Shaping an antibody against a phosphopantetheine-containing protein

The target is a phosphopantetheine-containing protein from Enterobacterales: MEKYQQVYDTLCEMICDAKDLDASQLSPEMPLPQLKLDSLDYVEMMVLAKREFGVTLNAEMFIEHPNMTLGELCHVLAEQKK

The starting binder is an antibody Fv, with heavy and light variable domains: VH: QVQLQESGPGLVKPSETLSLTCTVSGFSVDEYMLHWVRQAPGKGLEWLGVIILGTITHYNTPFTSRLTISVDTSKNQFSLKLSSVTAADTAVYYCARWSRTEPPHWGQGTLVTVSS VL: EIVLTQSPDFQSVTPKEKVTITCRASQSVEKYLHWYQQKPDQSPKLLIKHATKLESGIPSRFSGSGSGTDFTLTINSLEAEDAATYYCQQGFTLPFTFGQGTKLEIK

This is the structural model for those sequences.
Amino acid sequence: MEKYQQVYDTLCEMICDAKDLDASQLSPEMPLPQLKLDSLDYVEMMVLAKREFGVTLNAEMFIEHPNMTLGELCHVLAEQKK
Amino acid sequence: QVQLQESGPGLVKPSETLSLTCTVSGFSVDEYMLHWVRQAPGKGLEWLGVIILGTITHYNTPFTSRLTISVDTSKNQFSLKLSSVTAADTAVYYCARWSRTEPPHWGQGTLVTVSS
Amino acid sequence: EIVLTQSPDFQSVTPKEKVTITCRASQSVEKYLHWYQQKPDQSPKLLIKHATKLESGIPSRFSGSGSGTDFTLTINSLEAEDAATYYCQQGFTLPFTFGQGTKLEIK
Repeated sequence: MEKYQQVYDTLCEMICDAKDLDASQLSPEMPLPQLKLDSLDYVEMMVLAKREFGVTLNAEMFIEHPNMTLGELCHVLAEQKK
Repeated sequence: QVQLQESGPGLVKPSETLSLTCTVSGFSVDEYMLHWVRQAPGKGLEWLGVIILGTITHYNTPFTSRLTISVDTSKNQFSLKLSSVTAADTAVYYCARWSRTEPPHWGQGTLVTVSS
Repeated sequence: EIVLTQSPDFQSVTPKEKVTITCRASQSVEKYLHWYQQKPDQSPKLLIKHATKLESGIPSRFSGSGSGTDFTLTINSLEAEDAATYYCQQGFTLPFTFGQGTKLEIK
């Protein structure tokens, strides 16, 4: 319970830096494809997940859930964080 | 403190394998993007390849048949092996940590000379 | 592979003058263009990331501009310690590539 908001804030900071966005342009309901992430952006997300949350993400998760939202990703990270 | 330090032989004979190790401290080798870059004497910087999260590798096109980058998590090291070297492989070799979201941390570099 | 071409290859300049170094990419790298300074026998030092963002600890006389294919590093009021070789580097797509370098000497 502790950490959905911390996960969301951390991930949004990375996305905003990568895509020159303000946090106000992001919401949990946004599908990841709307962010126009390239393959290196996804690598950066995987690195961040491992470094900050100890979570190993793989590309298969994104392939199996092509319209995963930002909020859904944050839930995955928050549930597996530790 | 994040630190990277290259080590290995400074002289390698032609046709042999150049082998370097980067020992890191302040972070785990399997949690980052880690790169090898080289610079021939008097020349510019040349990116050789990357290992990502200790497992995923990408090599620059001229090196795909000769280059291997790997990690040893128990020693917190990552390594470069470049096979079938020639004099053209004489360079200062740098290990580095960087990504789109992080500033680079470079090792000090180590000169490797390929000569009979 | 994305080729980065810097101009000039070499420049000898007087202290306090403004210096401009350009980097042209063979195809768009968006904002993923970085500038490094390298002094003899030292590892490269990041000055500017993402075309325009000054790295922490870098003097404000350094600035970067541009996007897409045409980029500029500017040094306002050059100082003697700025004698170095400068490289642009694209982080847009693998393989990452560097420009050929611009050597800057102080008169």

The site is mostly helical. The target's Leu40, Val43, Met46 and Val47 form a hydrophobic strip, with acidic Asp38, Asp41 and Glu44 toward one end and basic Lys50 and Arg51 at the other. Its Met14, Asp17, Ala18 and Asp20 make a neighbouring patch. Numbering is sequential along each chain and follows no antibody scheme.

All structures and binding changes here are computed predictions, not measurements. Each candidate is built on and compared with the working design, the best so far.

Does heavy Arg100Lys make the binder stick better? This CDR-H3 arginine forms salt bridges with target Asp38 and Asp41, rests against Leu40 and Glu44, and makes a backbone hydrogen bond to Glu44. No, predicted binding is worse, so arginine stays. Lysine keeps the bridges and the Leu40 contact but loses Glu44, suggesting that charge is only part of arginine's contribution.

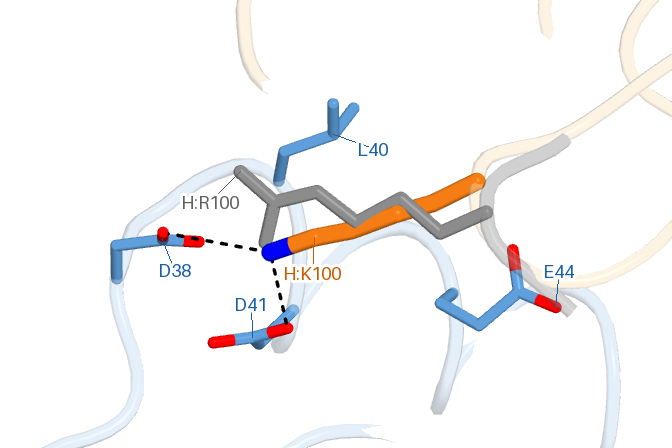
Heavy Arg100Lys beside target Asp38, Leu40, Asp41 and Glu44, with the old side chain gray, the new one orange and target residues blue. Only one of the repeated predictions is pictured each time, with dashes for its possible hydrogen bonds; the text follows the consensus of the predictions, so the two can differ.

Does the binder do better with heavy Asp30Phe, where the CDR-H1 aspartate only grazes target Lys50? Yes, modelled binding is better, and Phe30 joins the working design. The ring also just grazes Lys50, while heavy Glu31 settles against target Arg51 and light Lys31 stops packing against target Asp20. These contacts do not clearly explain the gain.

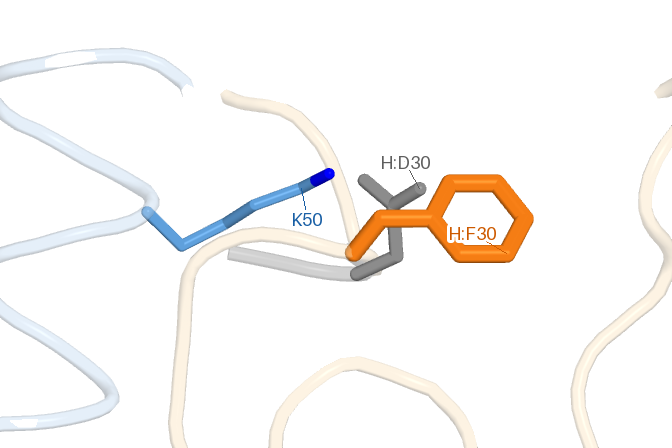
Heavy Asp30Phe beside target Lys50.

Should we prioritize heavy Glu102Arg, replacing a CDR-H3 glutamate that forms a salt bridge with target Arg51? No, predicted binding falls sharply. The new arginine pairs with target Glu52 but also lies against Arg51. Bringing two positive charges together probably costs more than the new pairing returns.

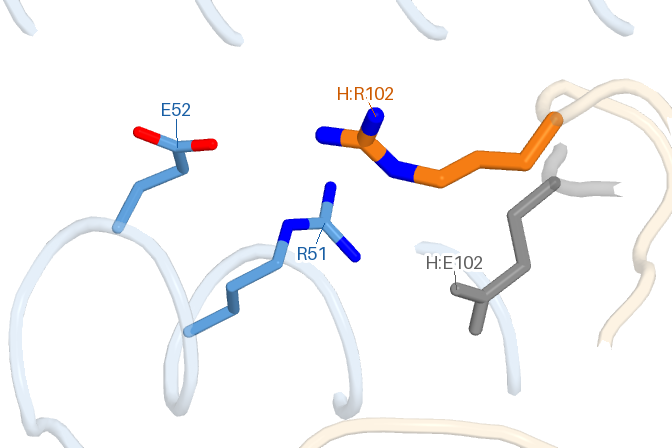
Heavy Glu102Arg with target Arg51 and Glu52.

Does heavy Glu31Trp tighten the hold, given that this CDR-H1 glutamate rests against target Arg51? No, it makes computed binding far worse. Tryptophan touches target Lys50 and Arg51 and makes a backbone hydrogen bond to the latter. However, heavy Arg100 now sits near the like charge of target Lys19, and light Lys31 loses its hydrogen bond to target Ala18. Those shifts, or the removal of an acid beside basic residues, may be responsible.

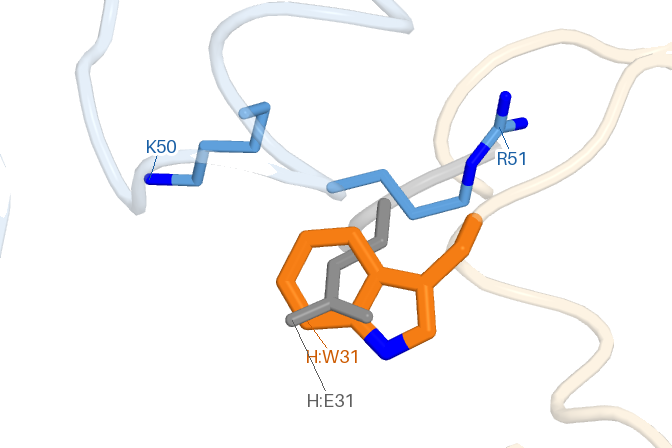
Heavy Glu31Trp with target Lys50 and Arg51.

Is binding better with heavy Thr101Leu and light Gly91Met together? The threonine touches and hydrogen-bonds to target Glu44, while the glycine hardly reaches target Leu40. Yes, it is predicted to be better, and both substitutions enter the working design. Leucine nestles against target Met14, Asp17, Ala18 and Glu44, with a backbone hydrogen bond to Glu44. Methionine only brushes Leu40, and light Lys31 regains its packing against target Asp20. Leucine's broader nonpolar contact is a plausible cause, but neither substitution is tested alone.

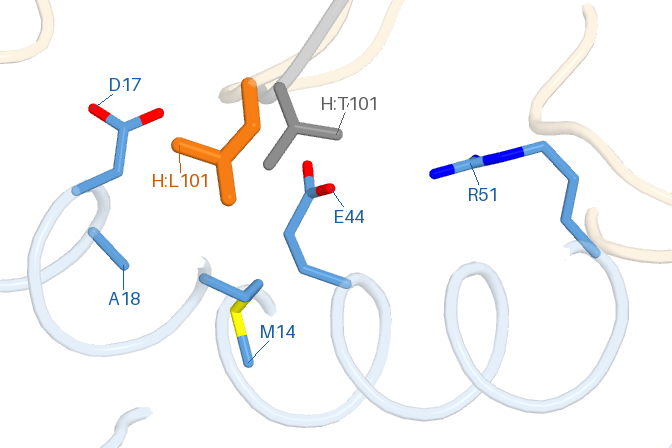
Heavy Thr101Leu among target Met14, Asp17, Ala18, Glu44 and Arg51.

Does heavy Glu102Asp deserve priority, shortening the acid that pairs with target Arg51? There is no particular reason to favor it: expected binding is about the same, and glutamate stays. Aspartate makes no steady target contact, so the bridge itself seems dispensable. The earlier penalty for arginine here therefore more likely comes from reversing the charge.

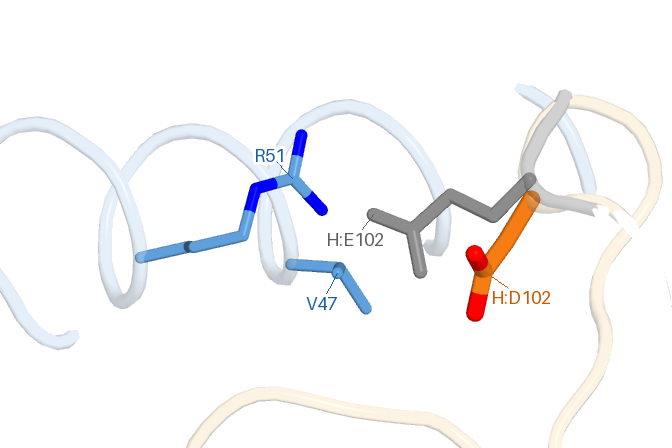
Heavy Glu102Asp with target Val47 and Arg51.

Do heavy Glu31Leu, heavy Glu102His and light Tyr32His help the binder stick? Glu31 now skims target Val47, Lys50 and Arg51, Glu102 pairs with Arg51, and the tyrosine hydrogen-bonds to the backbone of target Ala18. No, they make modelled binding much worse. Leucine lies against target Lys50 and Arg51, and heavy His102 touches and hydrogen-bonds to Arg51. Light His32 has no stable contact, and light Lys31 loses its bond to the backbone of target Asp17. Both the missing acids and the lost hydrogen bonds could contribute.

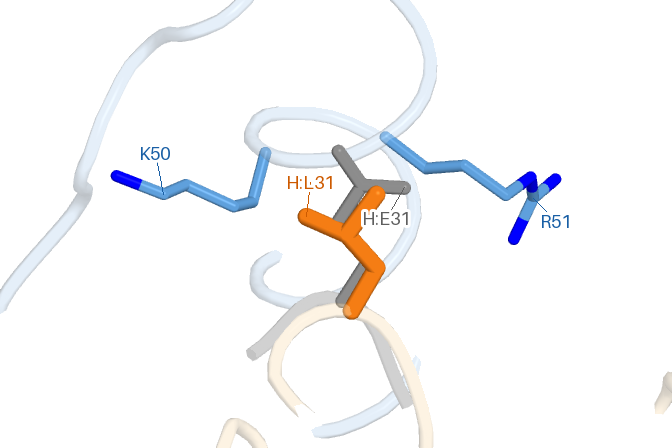
Heavy Glu31Leu beside target Lys50 and Arg51.

Does the binder do better with heavy Trp98Tyr and light Met91Ile? The tryptophan has no steady target contact, and the methionine only brushes target Leu40. No, predicted binding is about the same, and the working design stands. Tyrosine likewise finds no partner and isoleucine only brushes Leu40, which probably explains the lack of effect.

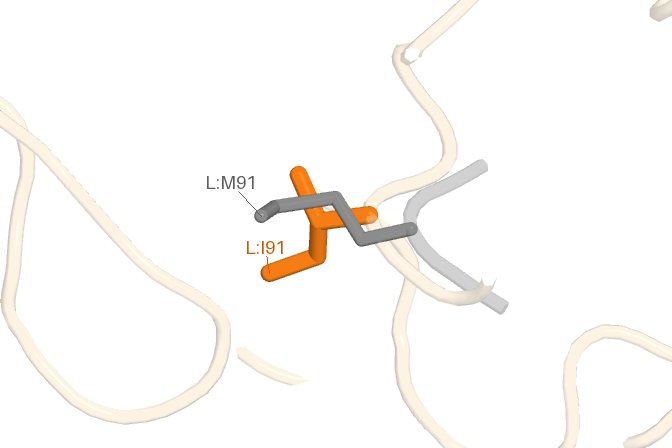
Light Met91Ile, with no target residue close enough to be drawn.

Should we prioritize a candidate with heavy Ser99Ala, light Thr93Asn and light Phe96Asn? The serine hydrogen-bonds to target Glu44, while the threonine grazes target Leu40 and the phenylalanine rests against it. No, computed binding falls. Alanine cannot make the serine's bond, light Asn93 remains marginal, and light Asn96 loses hold of Leu40. The lost hydrogen bond and hydrophobic cover may together outweigh a new salt bridge from light Lys31 to target Asp17.

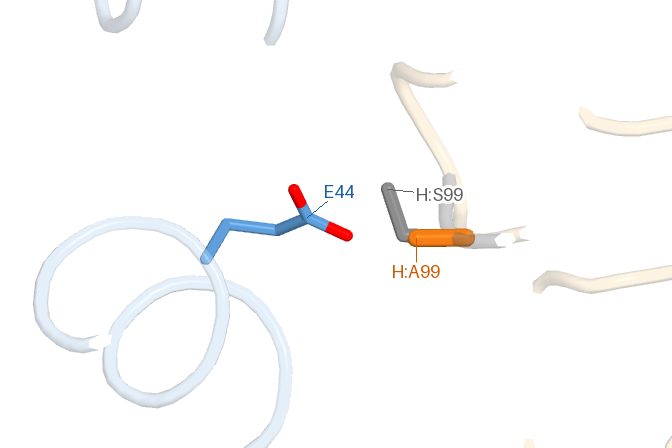
Heavy Ser99Ala beside target Glu44.

Does light Leu94Met improve the grip where this CDR-L3 leucine meets target Leu40? No, predicted binding stays roughly where it was, and leucine is kept. Methionine scarcely reaches Leu40, suggesting that close packing from this position matters little.

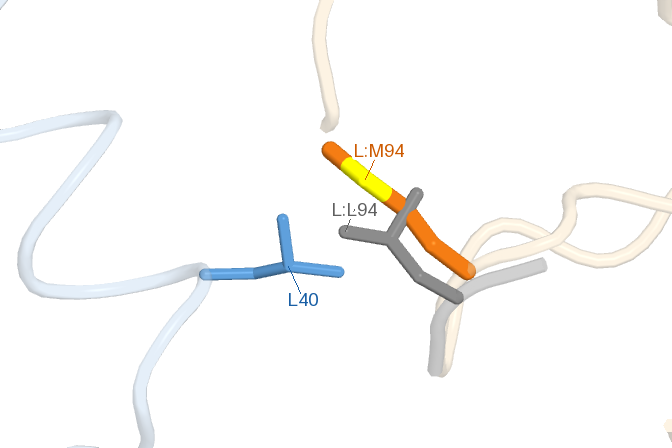
Light Leu94Met beside target Leu40.

Is binding better with heavy Arg100Lys and light Met91Val? The arginine engages target Asp38, Leu40, Asp41 and Glu44, while the methionine skims Leu40. No, it is modelled as worse. Lysine keeps the salt bridges and, this time, the Glu44 contacts, but loses Leu40. Valine remains peripheral, and light Lys31 gains a bridge to target Asp17. Valine's share is unknown, but both lysine candidates suggest that arginine is better shaped to reach all these partners at once.

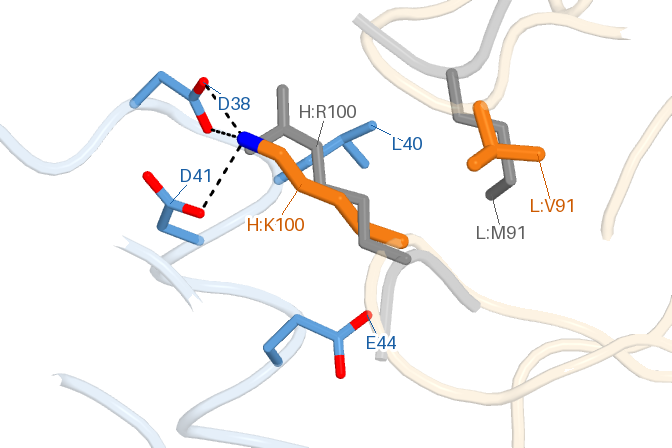
Heavy Arg100Lys and light Met91Val with target Asp38, Leu40, Asp41 and Glu44.

Is a candidate with heavy Glu31Gln, Tyr32Asp and Leu101Tyr worth prioritizing? The glutamate skims target Val47, Lys50 and Arg51, the tyrosine leans on Arg51, and the leucine covers target Met14, Asp17, Ala18 and Glu44. No, expected binding drops steeply. Heavy Gln31 touches target Lys50, and heavy Asp32 forms a salt bridge with Arg51. Heavy Tyr101 gains a hydrogen bond to target Asp41 but gives up the Asp17 contact and the backbone bond to Glu44. Light Lys31 also loses its bond to Asp17, and light Leu94 its packing against target Leu40. A disturbed fit may outweigh the new polar contacts, though no single substitution can be blamed.

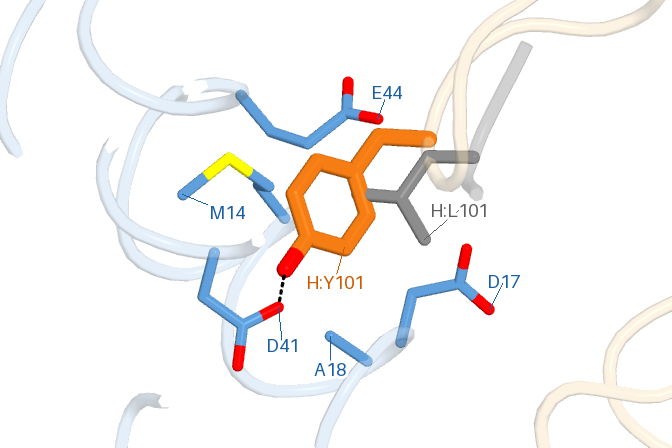
Heavy Leu101Tyr among target Met14, Asp17, Ala18, Asp41 and Glu44.

Do heavy Glu31Ile, heavy Tyr32Val and light Lys31Asn make the binder stick better? The glutamate skims the target's basic end, and the tyrosine rests on its Arg51. The lysine pairs with target Asp20 and hydrogen-bonds to the backbone of Asp17 and Ala18. No, they make predicted binding far worse. Isoleucine touches target Lys50, but valine and asparagine find no lasting partners, and heavy Leu101 loses target Asp17. Giving up contacts on both sides of the site is the likely cost.

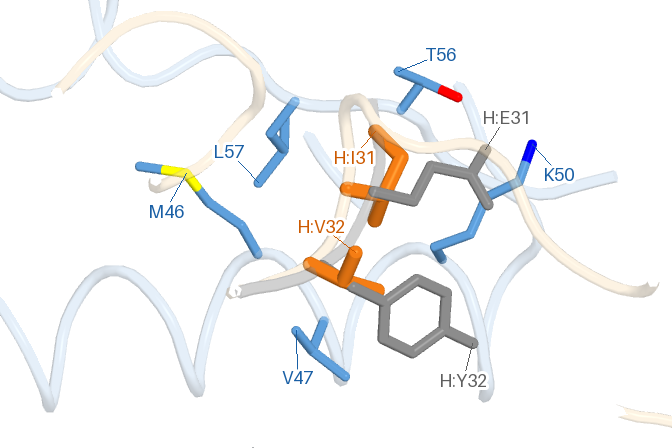
Heavy Glu31Ile and Tyr32Val, with the old binder laid onto the new pose, near target Met46, Val47, Lys50, Thr56 and Leu57.

Does the binder do better with heavy Met33Phe, heavy Trp98Tyr and light Met91Ile? Met33 touches target Val43, Trp98 has no steady contact, and Met91 grazes target Leu40. Yes, computed binding is better, and all three enter the working design. Phenylalanine spreads across target Leu40, Val43, Glu44 and Val47, while the other two remain peripheral. Some packing is lost, between heavy Arg100 and target Glu44 and between light Leu94 and target Leu40. Since the other two substitutions made little difference as a pair, the gain probably comes from the ring covering the hydrophobic strip.

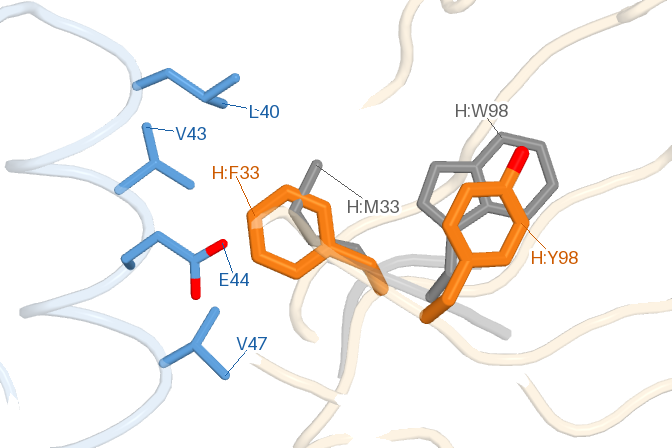
Heavy Met33Phe and Trp98Tyr with target Leu40, Val43, Glu44 and Val47.

Should we prioritize heavy Phe33Pro, heavy Arg100Gln and light Tyr32Arg? The phenylalanine covers the strip, the arginine bridges to target Asp38 and Asp41, and the tyrosine bonds to the backbone of target Ala18. No, predicted binding falls a long way. The binder cannot be placed reliably, so its new contacts are unknown. Removing hydrophobic cover, salt bridges and a hydrogen bond together may leave too little to hold it.

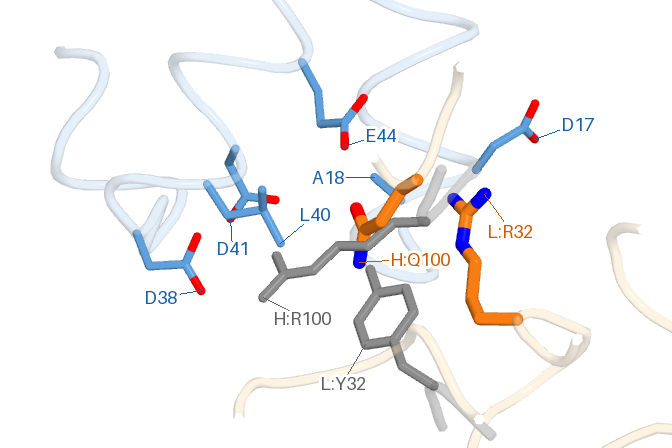
Heavy Arg100Gln and light Tyr32Arg with target Asp17, Ala18, Asp38, Leu40, Asp41 and Glu44.

The best design overall carries heavy Asp30Phe, Met33Phe, Trp98Tyr and Thr101Leu, plus light Gly91Ile. Its interface is confidently modelled, and it is predicted to bind far better than the start.

Its sequence is: VH: QVQLQESGPGLVKPSETLSLTCTVSGFSVFEYFLHWVRQAPGKGLEWLGVIILGTITHYNTPFTSRLTISVDTSKNQFSLKLSSVTAADTAVYYCARYSRLEPPHWGQGTLVTVSS VL: EIVLTQSPDFQSVTPKEKVTITCRASQSVEKYLHWYQQKPDQSPKLLIKHATKLESGIPSRFSGSGSGTDFTLTINSLEAEDAATYYCQQIFTLPFTFGQGTKLEIK

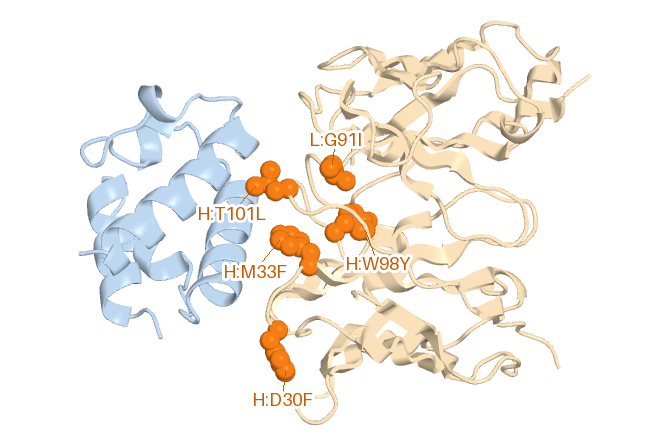
The whole final complex, with the target pale blue, the binder pale orange and side chains that differ from the start as orange spheres.

The predictions favor hydrophobic cover for the target's central strip, with an aromatic ring at heavy 33 supported by heavy Ile52, heavy Leu53 and light Phe96. Toward the target's acids, they favor arginine at heavy 100 and, on evidence from combined substitutions, a small hydrogen-bonding residue at heavy 99 and leucine at heavy 101. Light Lys31 and Tyr32 supply positive charge and hydrogen bonds to the patch around target Asp17, Ala18 and Asp20. Near target Lys50 and Arg51, the preferred arrangement is acids at heavy 31 and 102 with tyrosine at heavy 32. Phenylalanine is favored at heavy 30 for unclear reasons, while heavy 98 and light 91 and 94 appear to tolerate conservative changes.

The predictions argue against positive charge at heavy 102, tryptophan at heavy 31, lysine at heavy 100, and removing several anchoring contacts at once.